Mutating a nanobody against a phage head-tail adaptor

A surface that mixes charged, polar and nonpolar side chains poses a problem of compensation: each polar group that a binder strips of water needs a new partner, while the nonpolar groups need a close fit. Here that surface was formed by the strands, loops and a short helix of a phage head-tail adaptor from a marine sediment metagenome, possibly one domain of the protein. Nothing was measured, and every statement about binding was inferred from predicted structures.

Target: MGISTRFLNRDVEVKRLTYSGTPKKGVFGVVATFKGYLRPLTEVQASANGFQFGQGFSLLADESADIKESDEITIEGKKYKVQGVANHDRGGLQHKRAILSLPEKQ

Starting nanobody: QVQLVESGGGLVQAGGSLRLSCAASRSISSDEDIGWYRQAPGKQRELVADIWGDGSTYYADSVKGRFTIARDNAKNTAYLQMNSLKPEDTAVYYCNAARLGIGISTLWGQGTQVTVSS

Here is the predicted structure of the unmutated complex.
């Protein structure tokens, strides 16, 4: 079994609630775009994160990617929720890894 | 301390083969993915091959059909068999272990040099 190479280097759009202005107001909108490698979690990995198989994903992106927990992600028209972003280990790491979930049926 | 150690690099003529090994100092479990990355001078580190805990594999287009990734969880080791090597494959090759359970953790090796001469 293998994942299609069309999942590599995908355009990722990040939306987030931000506060700005005087007085401060919340605005939900695009804060970043970048390239990422999206792959589904295995059944074991999905279960370990509390997802049904097919509902969890890993996103690999450059260390400069602006992505945070609770962000809404769009990749090729599909929406995902960022469930967590890995802390970097030492040793010259040049990427971020995030766990994404599909939203409940919309 | 938990470590990944790459080995098997070296100098080889174009068209030749090398087999890289990535040995872990701890058990590698079925919830871990093992990846091989490479970095050529002046370039970004790129994913070359990835093998998941369930044995599923993925390859960069530039190496598909020439490289094969495998894992032996009983020996805590992953392998990258590199055939039909080209000068463009010259790089430092790193292995990475990613545990994708509750809390994400990763480990990187120190790298092994592969040089393919024309």
């Amino acid at each position: 079994m293998g994942i299609s190479t069309r999942f590599l280097n995908r355009d990722v759009e990040v939306k987030r609630l931000t506060y700005s202005g005087t007085p401060k107001k919340g605005v939900f909108g695009v804060v970043a775009t970048f390239k990422g490698y999206l792959r589904p979690l295995t059944e074991v990995q999905a279960s370990a994160n509390g997802f049904q198989f097919g509902q969890g994903f890993s996103l690999l992106a450059d260390e400069s990617a602006d992505i945070k927990e609770s962000d809404e992600i769009t990749i090729e028209g599909k929406k995902y929720k960022v469930q967590g972003v890995a802390n970097h280990d030492r040793g010259g790491l040049q990427h971020k890894r995030a766990i994404l979930s599909l939203p409940e049926k919309q | 301390q938990v470590q990944l150690v790459e080995s098997g690099g070296g100098l080889v003529q174009a068209g030749g083969s090398l087999r890289l090994s990535c040995a872990a100092s701890r058990s590698i479990s079925s919830d871990e993915d093992i990846g091989w990355y490479r970095q050529a001078p002046g370039k970004q580190r790129e994913l070359v091959a990835d093998i998941w805990g369930d044995g599923s594999t993925y390859y960069a287009d530039s190496v598909k059909g020439r490289f094969t990734i495998a894992r032996d969880n009983a020996k805590n080791t992953a392998y990258l068999q590199m055939n039909s090597l080209k000068p463009e494959d010259t790089a430092v090759y790193y292995c990475n272990a990613a545990r994708l359970g509750i809390g994400i953790s990763t480990l990187w090796g120190q790298g092994t040099q592969v040089t393919v001469s024309s």

Numbering ran sequentially along each chain, without an antibody scheme, and all mutations were in the binder. Each candidate was built on and compared with the reference, the best design so far. The first reference was the starting nanobody, which had no reliably predicted binding mode.

1. The CDR2 mutations p.Thr57Arg and p.Tyr58Phe were predicted to be deleterious and were dropped. One added a positive charge and the other removed a hydroxyl, but neither design could be placed reliably on the target, so contacts offered no explanation.

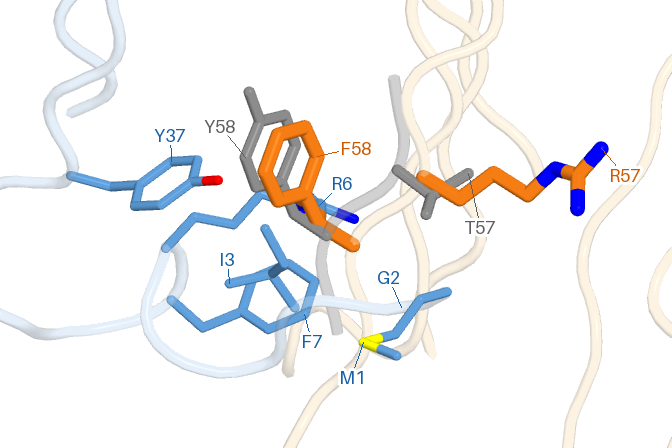
Mutations p.Thr57Arg and p.Tyr58Phe with target Arg6, Phe7 and Tyr37, showing old side chains in gray, new ones in orange and target residues in blue. Dashes in these pictures mark polar contacts in a single prediction; the text follows the consensus of the predictions, so the two can differ.

2. With p.Trp52Arg and p.Asp54Asn in CDR2 and p.Thr106Glu in CDR3, computed binding went up, giving a new reference. A defined complex emerged. Binder Arg52 lay against target Arg39 and Thr42, despite the former's like charge, and hydrogen-bonded to target Gln45 and the Pro40 backbone. Binder Asn54 rested on target Thr42. Binder Glu106 formed a salt bridge with target Arg97 and a hydrogen bond with target His95. These polar pairings plausibly fixed the orientation, though no mutation could be credited alone.

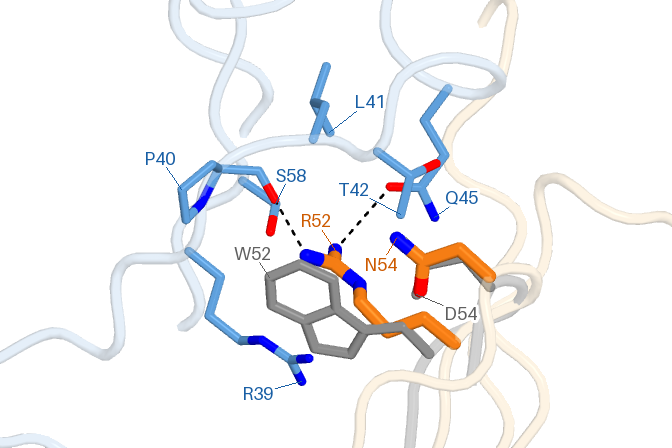
Mutations p.Trp52Arg and p.Asp54Asn with target Arg39, Pro40, Thr42 and Gln45.

3. Predicted binding was stronger with p.Leu100Trp in CDR3, and this candidate became the reference. Leucine had contacted target Leu41 and Gln45. Tryptophan left Leu41 but spanned target Gln45, Ser58, Arg97 and Ile99, keeping the backbone hydrogen bond to target Asn49. Its broad ring probably covered this patch better, outweighing losses that included binder Arg52's bond to target Gln45.

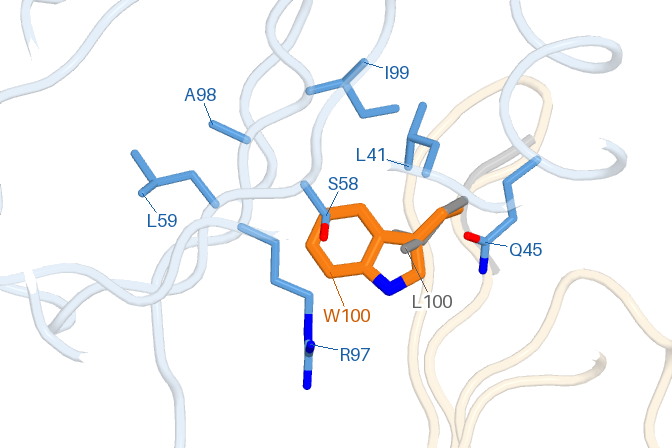
Mutation p.Leu100Trp with target Leu41, Gln45, Ser58, Arg97 and Ile99.

4. Combining p.Asp50Lys and p.Tyr58Asn in CDR2 with p.Ala98Gly in CDR3 was predicted to be strongly deleterious. No dependable complex remained. In the reference, binder Asp50 had formed a salt bridge with target Arg39, binder Tyr58 had leaned on target Leu8 and Tyr37, and binder Ala98 had met target Arg97. Charge reversal beside an arginine was a likely cause, but the two smaller side chains could also have cost packing.

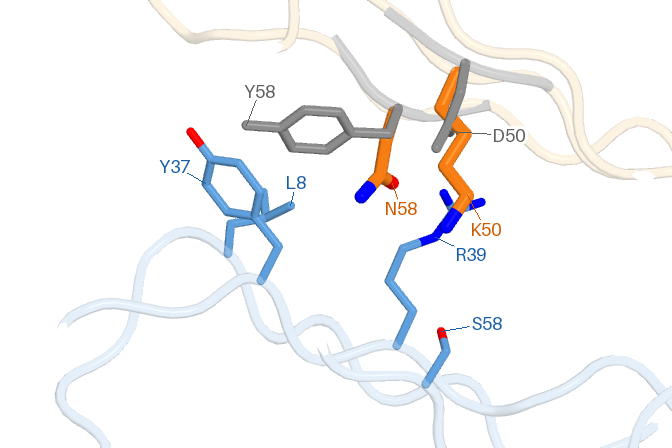
Mutations p.Asp50Lys and p.Tyr58Asn, laid onto the reference pose, with target Leu8, Tyr37 and Arg39.

5. Computed binding fell sharply with p.Asp33Ser in CDR1 and p.Arg52Lys, and the placement became uncertain. Binder Asp33 had hydrogen-bonded to target Gln45, and binder Arg52 to target Ser58 and the Pro40 backbone. Serine has less reach than aspartate and no charge, while lysine lacks arginine's flat, multiply donating guanidinium group. Either change could have been responsible.

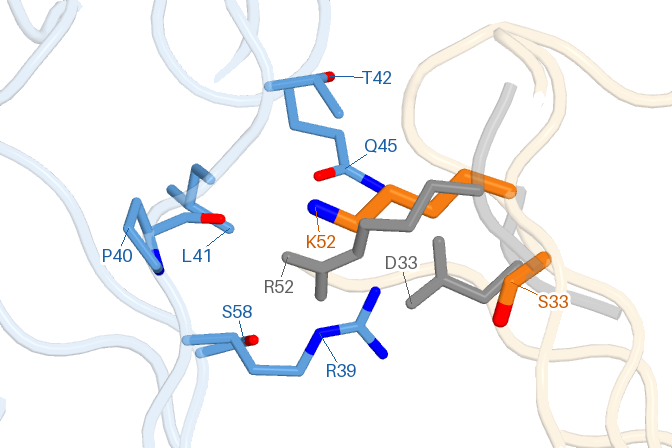
Mutations p.Asp33Ser and p.Arg52Lys, laid onto the reference pose, with target Arg39, Pro40, Gln45 and Ser58.

6. The candidate carrying p.Arg52Asn, p.Trp100Ile and p.Ser105Thr was expected to be a weaker binder. Binder Asn52 retained only the contact with target Thr42. Binder Ile100 reached target Leu41, Gln45 and Ile99, but lost Ser58, Arg97 and the backbone bond to Asn49. Binder position 105, in CDR3, gave up a faint contact with target His88. Shrinking two well-engaged side chains apparently outweighed new CDR2 contacts with target Tyr37 and Arg39.

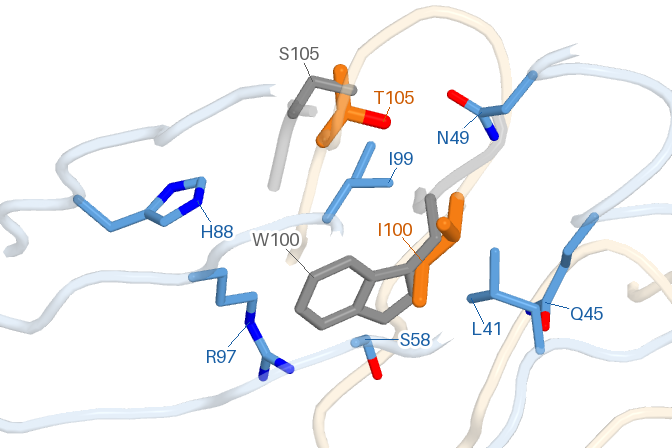
Mutations p.Trp100Ile and p.Ser105Thr with target Leu41, Gln45, His88, Arg97 and Ile99.

7. Together, p.Ser56Gln in CDR2 and p.Gly101Lys in CDR3 made predicted binding much stronger, and both were carried forward. Their own contacts explained little. Binder Gln56 just grazed target Thr42, and binder Lys101, like the glycine, only brushed target Ala48, Asn49 and Ile99. However, neighboring binder Ile102 gained a backbone hydrogen bond to target Asn49 and settled against Asn49 and Gln83. Replacing flexible glycine may have shaped the loop, although its effect was not isolated.

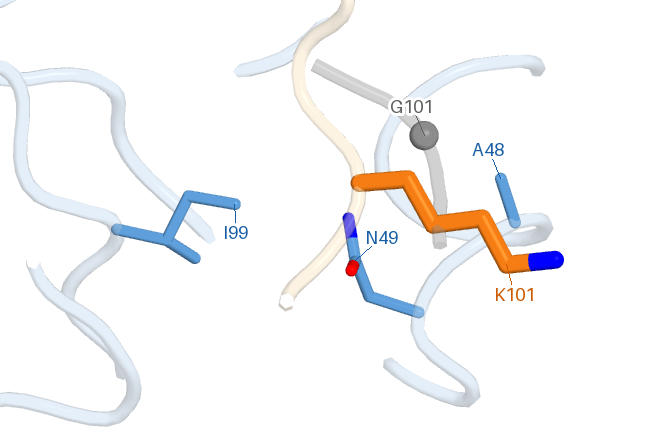
Mutation p.Gly101Lys with target Ala48, Asn49 and Ile99.

8. Two conservative mutations, p.Asp33Glu and the CDR3 change p.Ile104Val, were predicted to be highly deleterious. Binder Asp33 by now had a salt bridge with target Arg39; the longer glutamate lost it and kept only the bond to target Gln45. Binder Ile104 had nestled against target Ala86, Arg97, Ala98 and Ile99, whereas valine scarcely reached Ala86. A single carbon therefore seemed to matter at one or both positions.

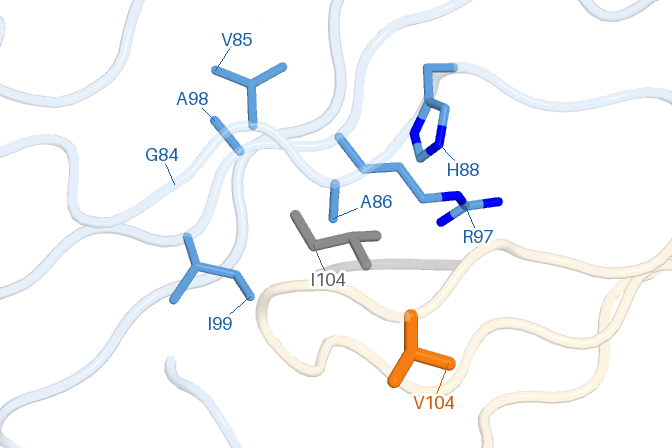
Mutation p.Ile104Val with target Ala86, Arg97, Ala98 and Ile99.

9. The pair p.Asp31Thr in CDR1 and p.Asn96Tyr in CDR3 was predicted to be neutral, so the reference stood. Binder Thr31 kept the packing and backbone hydrogen bond to target Gln45 and added target Val44. Binder Tyr96 lost asparagine's hydrogen bond to target Arg97. Either both changes were minor or they offset each other.

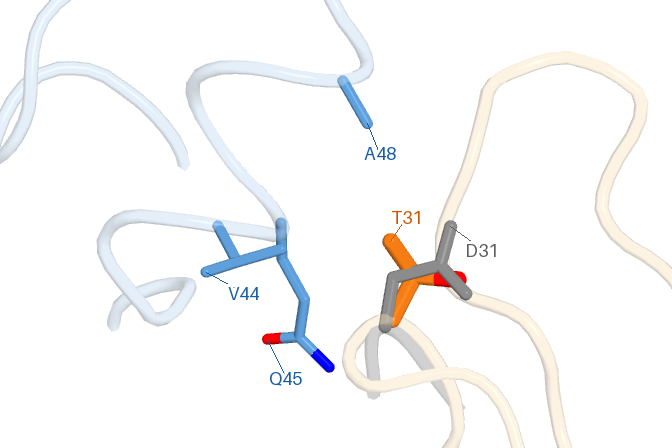
Mutation p.Asp31Thr with target Val44, Gln45 and Ala48.

10. With p.Lys101Pro, computed binding went down steeply. The complex was no longer reliably predicted, even though the lysine had made only glancing contact with target Ala48, Asn49 and Ile99. Proline restricts the backbone and lacks an amide hydrogen, so it probably distorted the stretch where binder Trp100 and Ile102 both bonded to target Asn49.

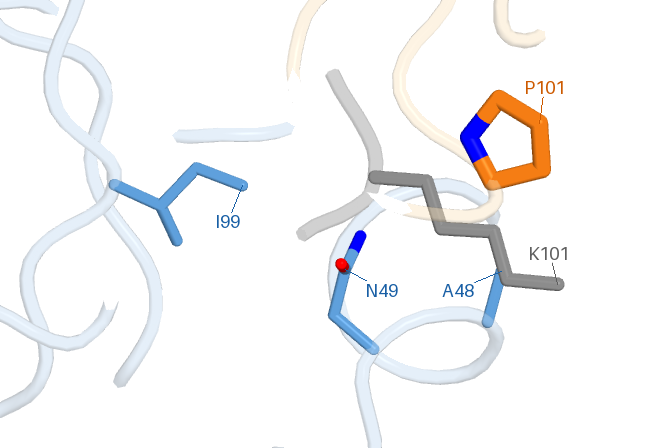
Mutation p.Lys101Pro with target Ala48, Asn49 and Ile99.

11. Predicted binding was far weaker after p.Ser30Leu in CDR1 and p.Arg52Phe. Binder position 30 stayed at the fringe of target Val44. Binder Phe52 still lay on target Arg39 and Thr42, but could not hydrogen-bond to target Ser58 or the Pro40 backbone. Those bonds were the likelier loss, suggesting that they were worth more than relief from the like charge.

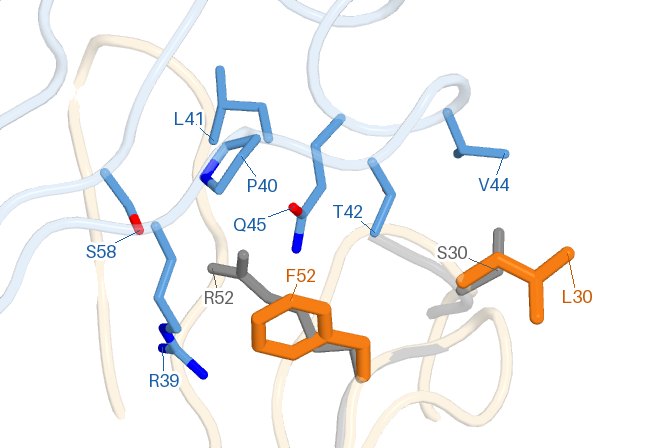
Mutations p.Ser30Leu and p.Arg52Phe with target Arg39, Pro40, Thr42, Val44 and Ser58.

12. On its own, p.Lys101Ala was predicted to be deleterious. Alanine skimmed the same target residues as lysine, but binder Ile102 stopped packing against target Asn49, and binder framework residues Gln44 and Arg45 let go of target Ser4 as other framework contacts formed. Lysine's advantage thus seemed indirect, and merely avoiding glycine did not reproduce it.

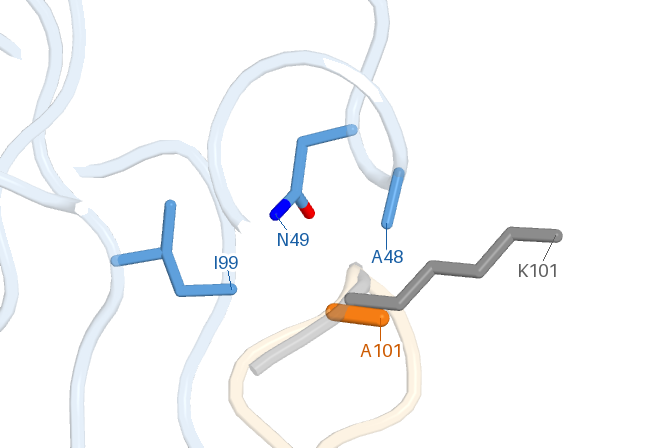
Mutation p.Lys101Ala with target Ala48, Asn49 and Ile99.

13. A much weaker binder was expected from p.Asp31Thr with p.Asp33Ser. The model gave no trustworthy placement. Since binder Thr31 had been tolerated in candidate 9, suspicion fell on losing binder Asp33, which had linked target Arg39 and Gln45. Removing two nearby negative charges at once might also have mattered.

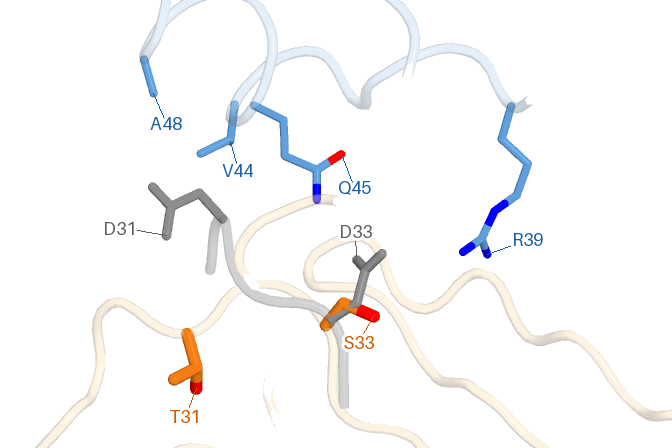
Mutations p.Asp31Thr and p.Asp33Ser, laid onto the reference pose, with target Arg39, Val44 and Gln45.

14. The combination of p.Arg52Lys, p.Lys101Met and p.Glu106Asp sent computed binding far down, leaving no well-defined complex. The charges at binder positions 52 and 106 were preserved, but their geometry was not: aspartate might have fallen short of target Arg97 and His95, and lysine might have missed arginine's hydrogen bonds. Methionine's share could not be separated.

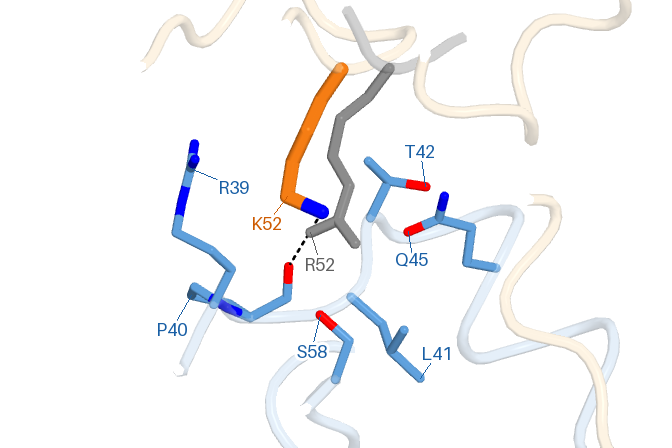
Mutation p.Arg52Lys with target Arg39, Pro40, Thr42 and Ser58.

15. Predicted binding was essentially unchanged by p.Ser30Val, which was not kept. Like serine and leucine, valine hardly met target Val44, so this position seemed too peripheral to reward a nonpolar side chain.

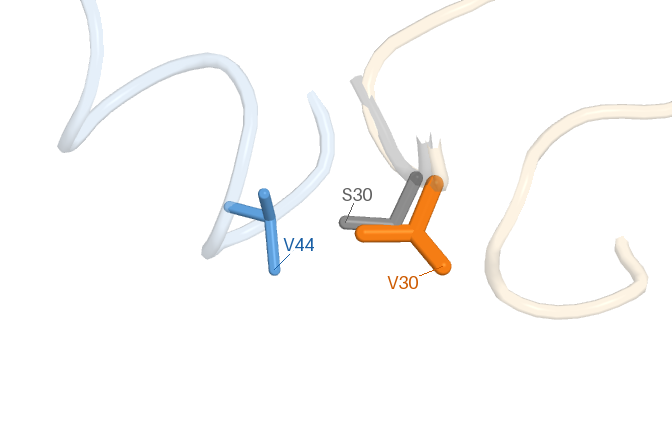
Mutation p.Ser30Val with target Val44.

16. The single mutation p.Ala98Glu was predicted to be severely deleterious. Alanine had simply rested against target Arg97, and glutamate added a salt bridge to it. Yet binder Asn96 lost its bond to that arginine, binder Trp100 lost target Gln45, and binder Ile102 lost its packing on target Asn49. Accommodating a larger, charged group near binder Glu106 probably cost more than the ion pair returned.

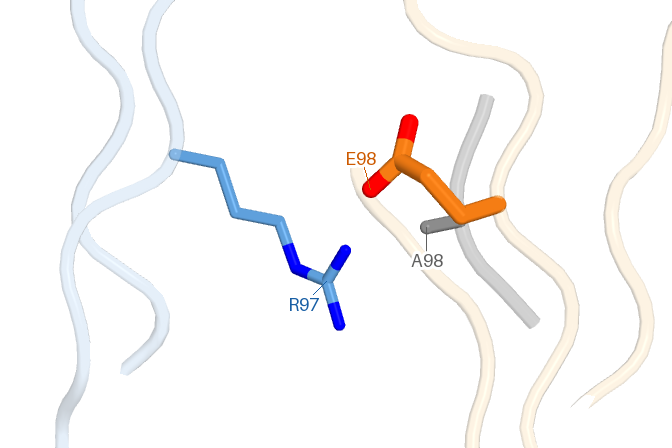
Mutation p.Ala98Glu with target Arg97.

17. With p.Arg52Gln and p.Glu106Arg, predicted binding was much weaker, and no credible arrangement was found. Glutamine was shorter than the arginine that had reached target Pro40 and Ser58, while binder Arg106 would have faced target Arg97 with a like charge in place of a salt bridge. Both could have contributed.

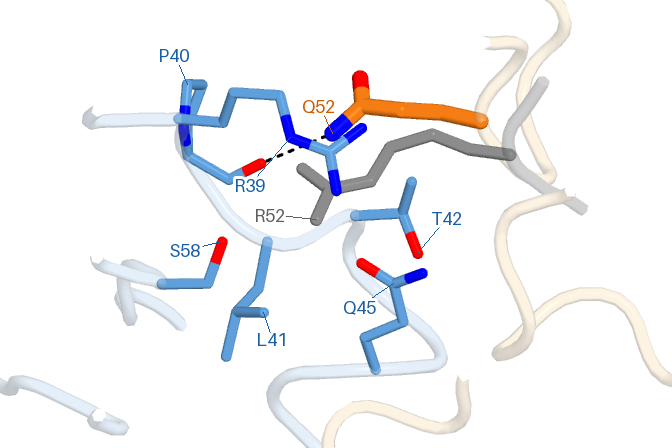
Mutation p.Arg52Gln with target Arg39, Pro40, Thr42 and Ser58.

18. Introducing p.Asp31Leu and p.Tyr58Ile was predicted to be beneficial and produced a new reference. Binder Leu31 kept the backbone bond to target Gln45 and extended its packing along the helix to Val44 and Ala48. Binder Ile58 touched target Phe7, Tyr37 and Arg39, where tyrosine had met only Tyr37. Binder Trp108 also engaged target Ile3 and Leu93, while binder Glu106 left target His88 and His95. Broader nonpolar contact was a plausible shared cause.

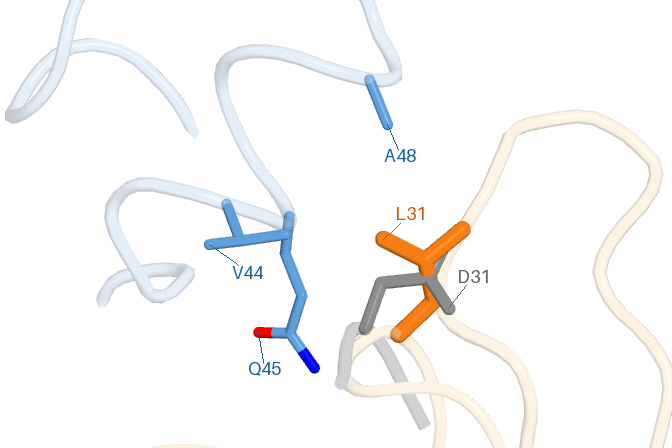
Mutation p.Asp31Leu with target Val44, Gln45 and Ala48.

Candidate 18 was the best design overall, with a confidently modelled interface and far stronger predicted binding than the start. It carried the mutations of candidates 2, 3, 7 and 18.

Final nanobody: QVQLVESGGGLVQAGGSLRLSCAASRSISSLEDIGWYRQAPGKQRELVADIRGNGQTIYADSVKGRFTIARDNAKNTAYLQMNSLKPEDTAVYYCNAARWKIGISELWGQGTQVTVSS

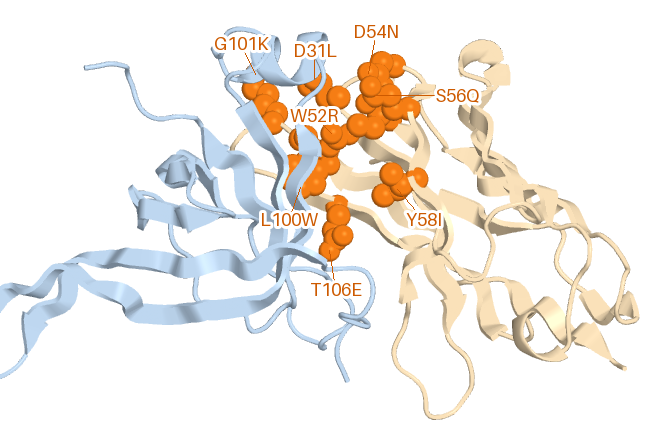
The whole final complex, with the target in pale blue, the binder in pale orange and side chains that differ from the start as orange spheres.

The predictions favored acidic side chains of the right length facing the target's two central arginines: binder Asp33 and Asp50 for Arg39, and binder Glu106 for Arg97. They also favored binder Arg52, reaching target Ser58 and the Pro40 backbone. Every candidate that replaced one of these four fared worse, though always with other mutations present.

In CDR3, the predictions favored a broad aromatic at 100, a small residue at 98, lysine at 101, and isoleucines at 102 and 104 against the target strands bearing Gln83, Ala86 and Ile99. Aliphatic binder Leu31 and Ile58 were favored as a pair, while the framework covered the target's N-terminus and Leu93. The changes to avoid were proline or alanine at binder position 101, glutamate at 98 despite its salt bridge and, probably, like charges in place of the acids facing the target's arginines.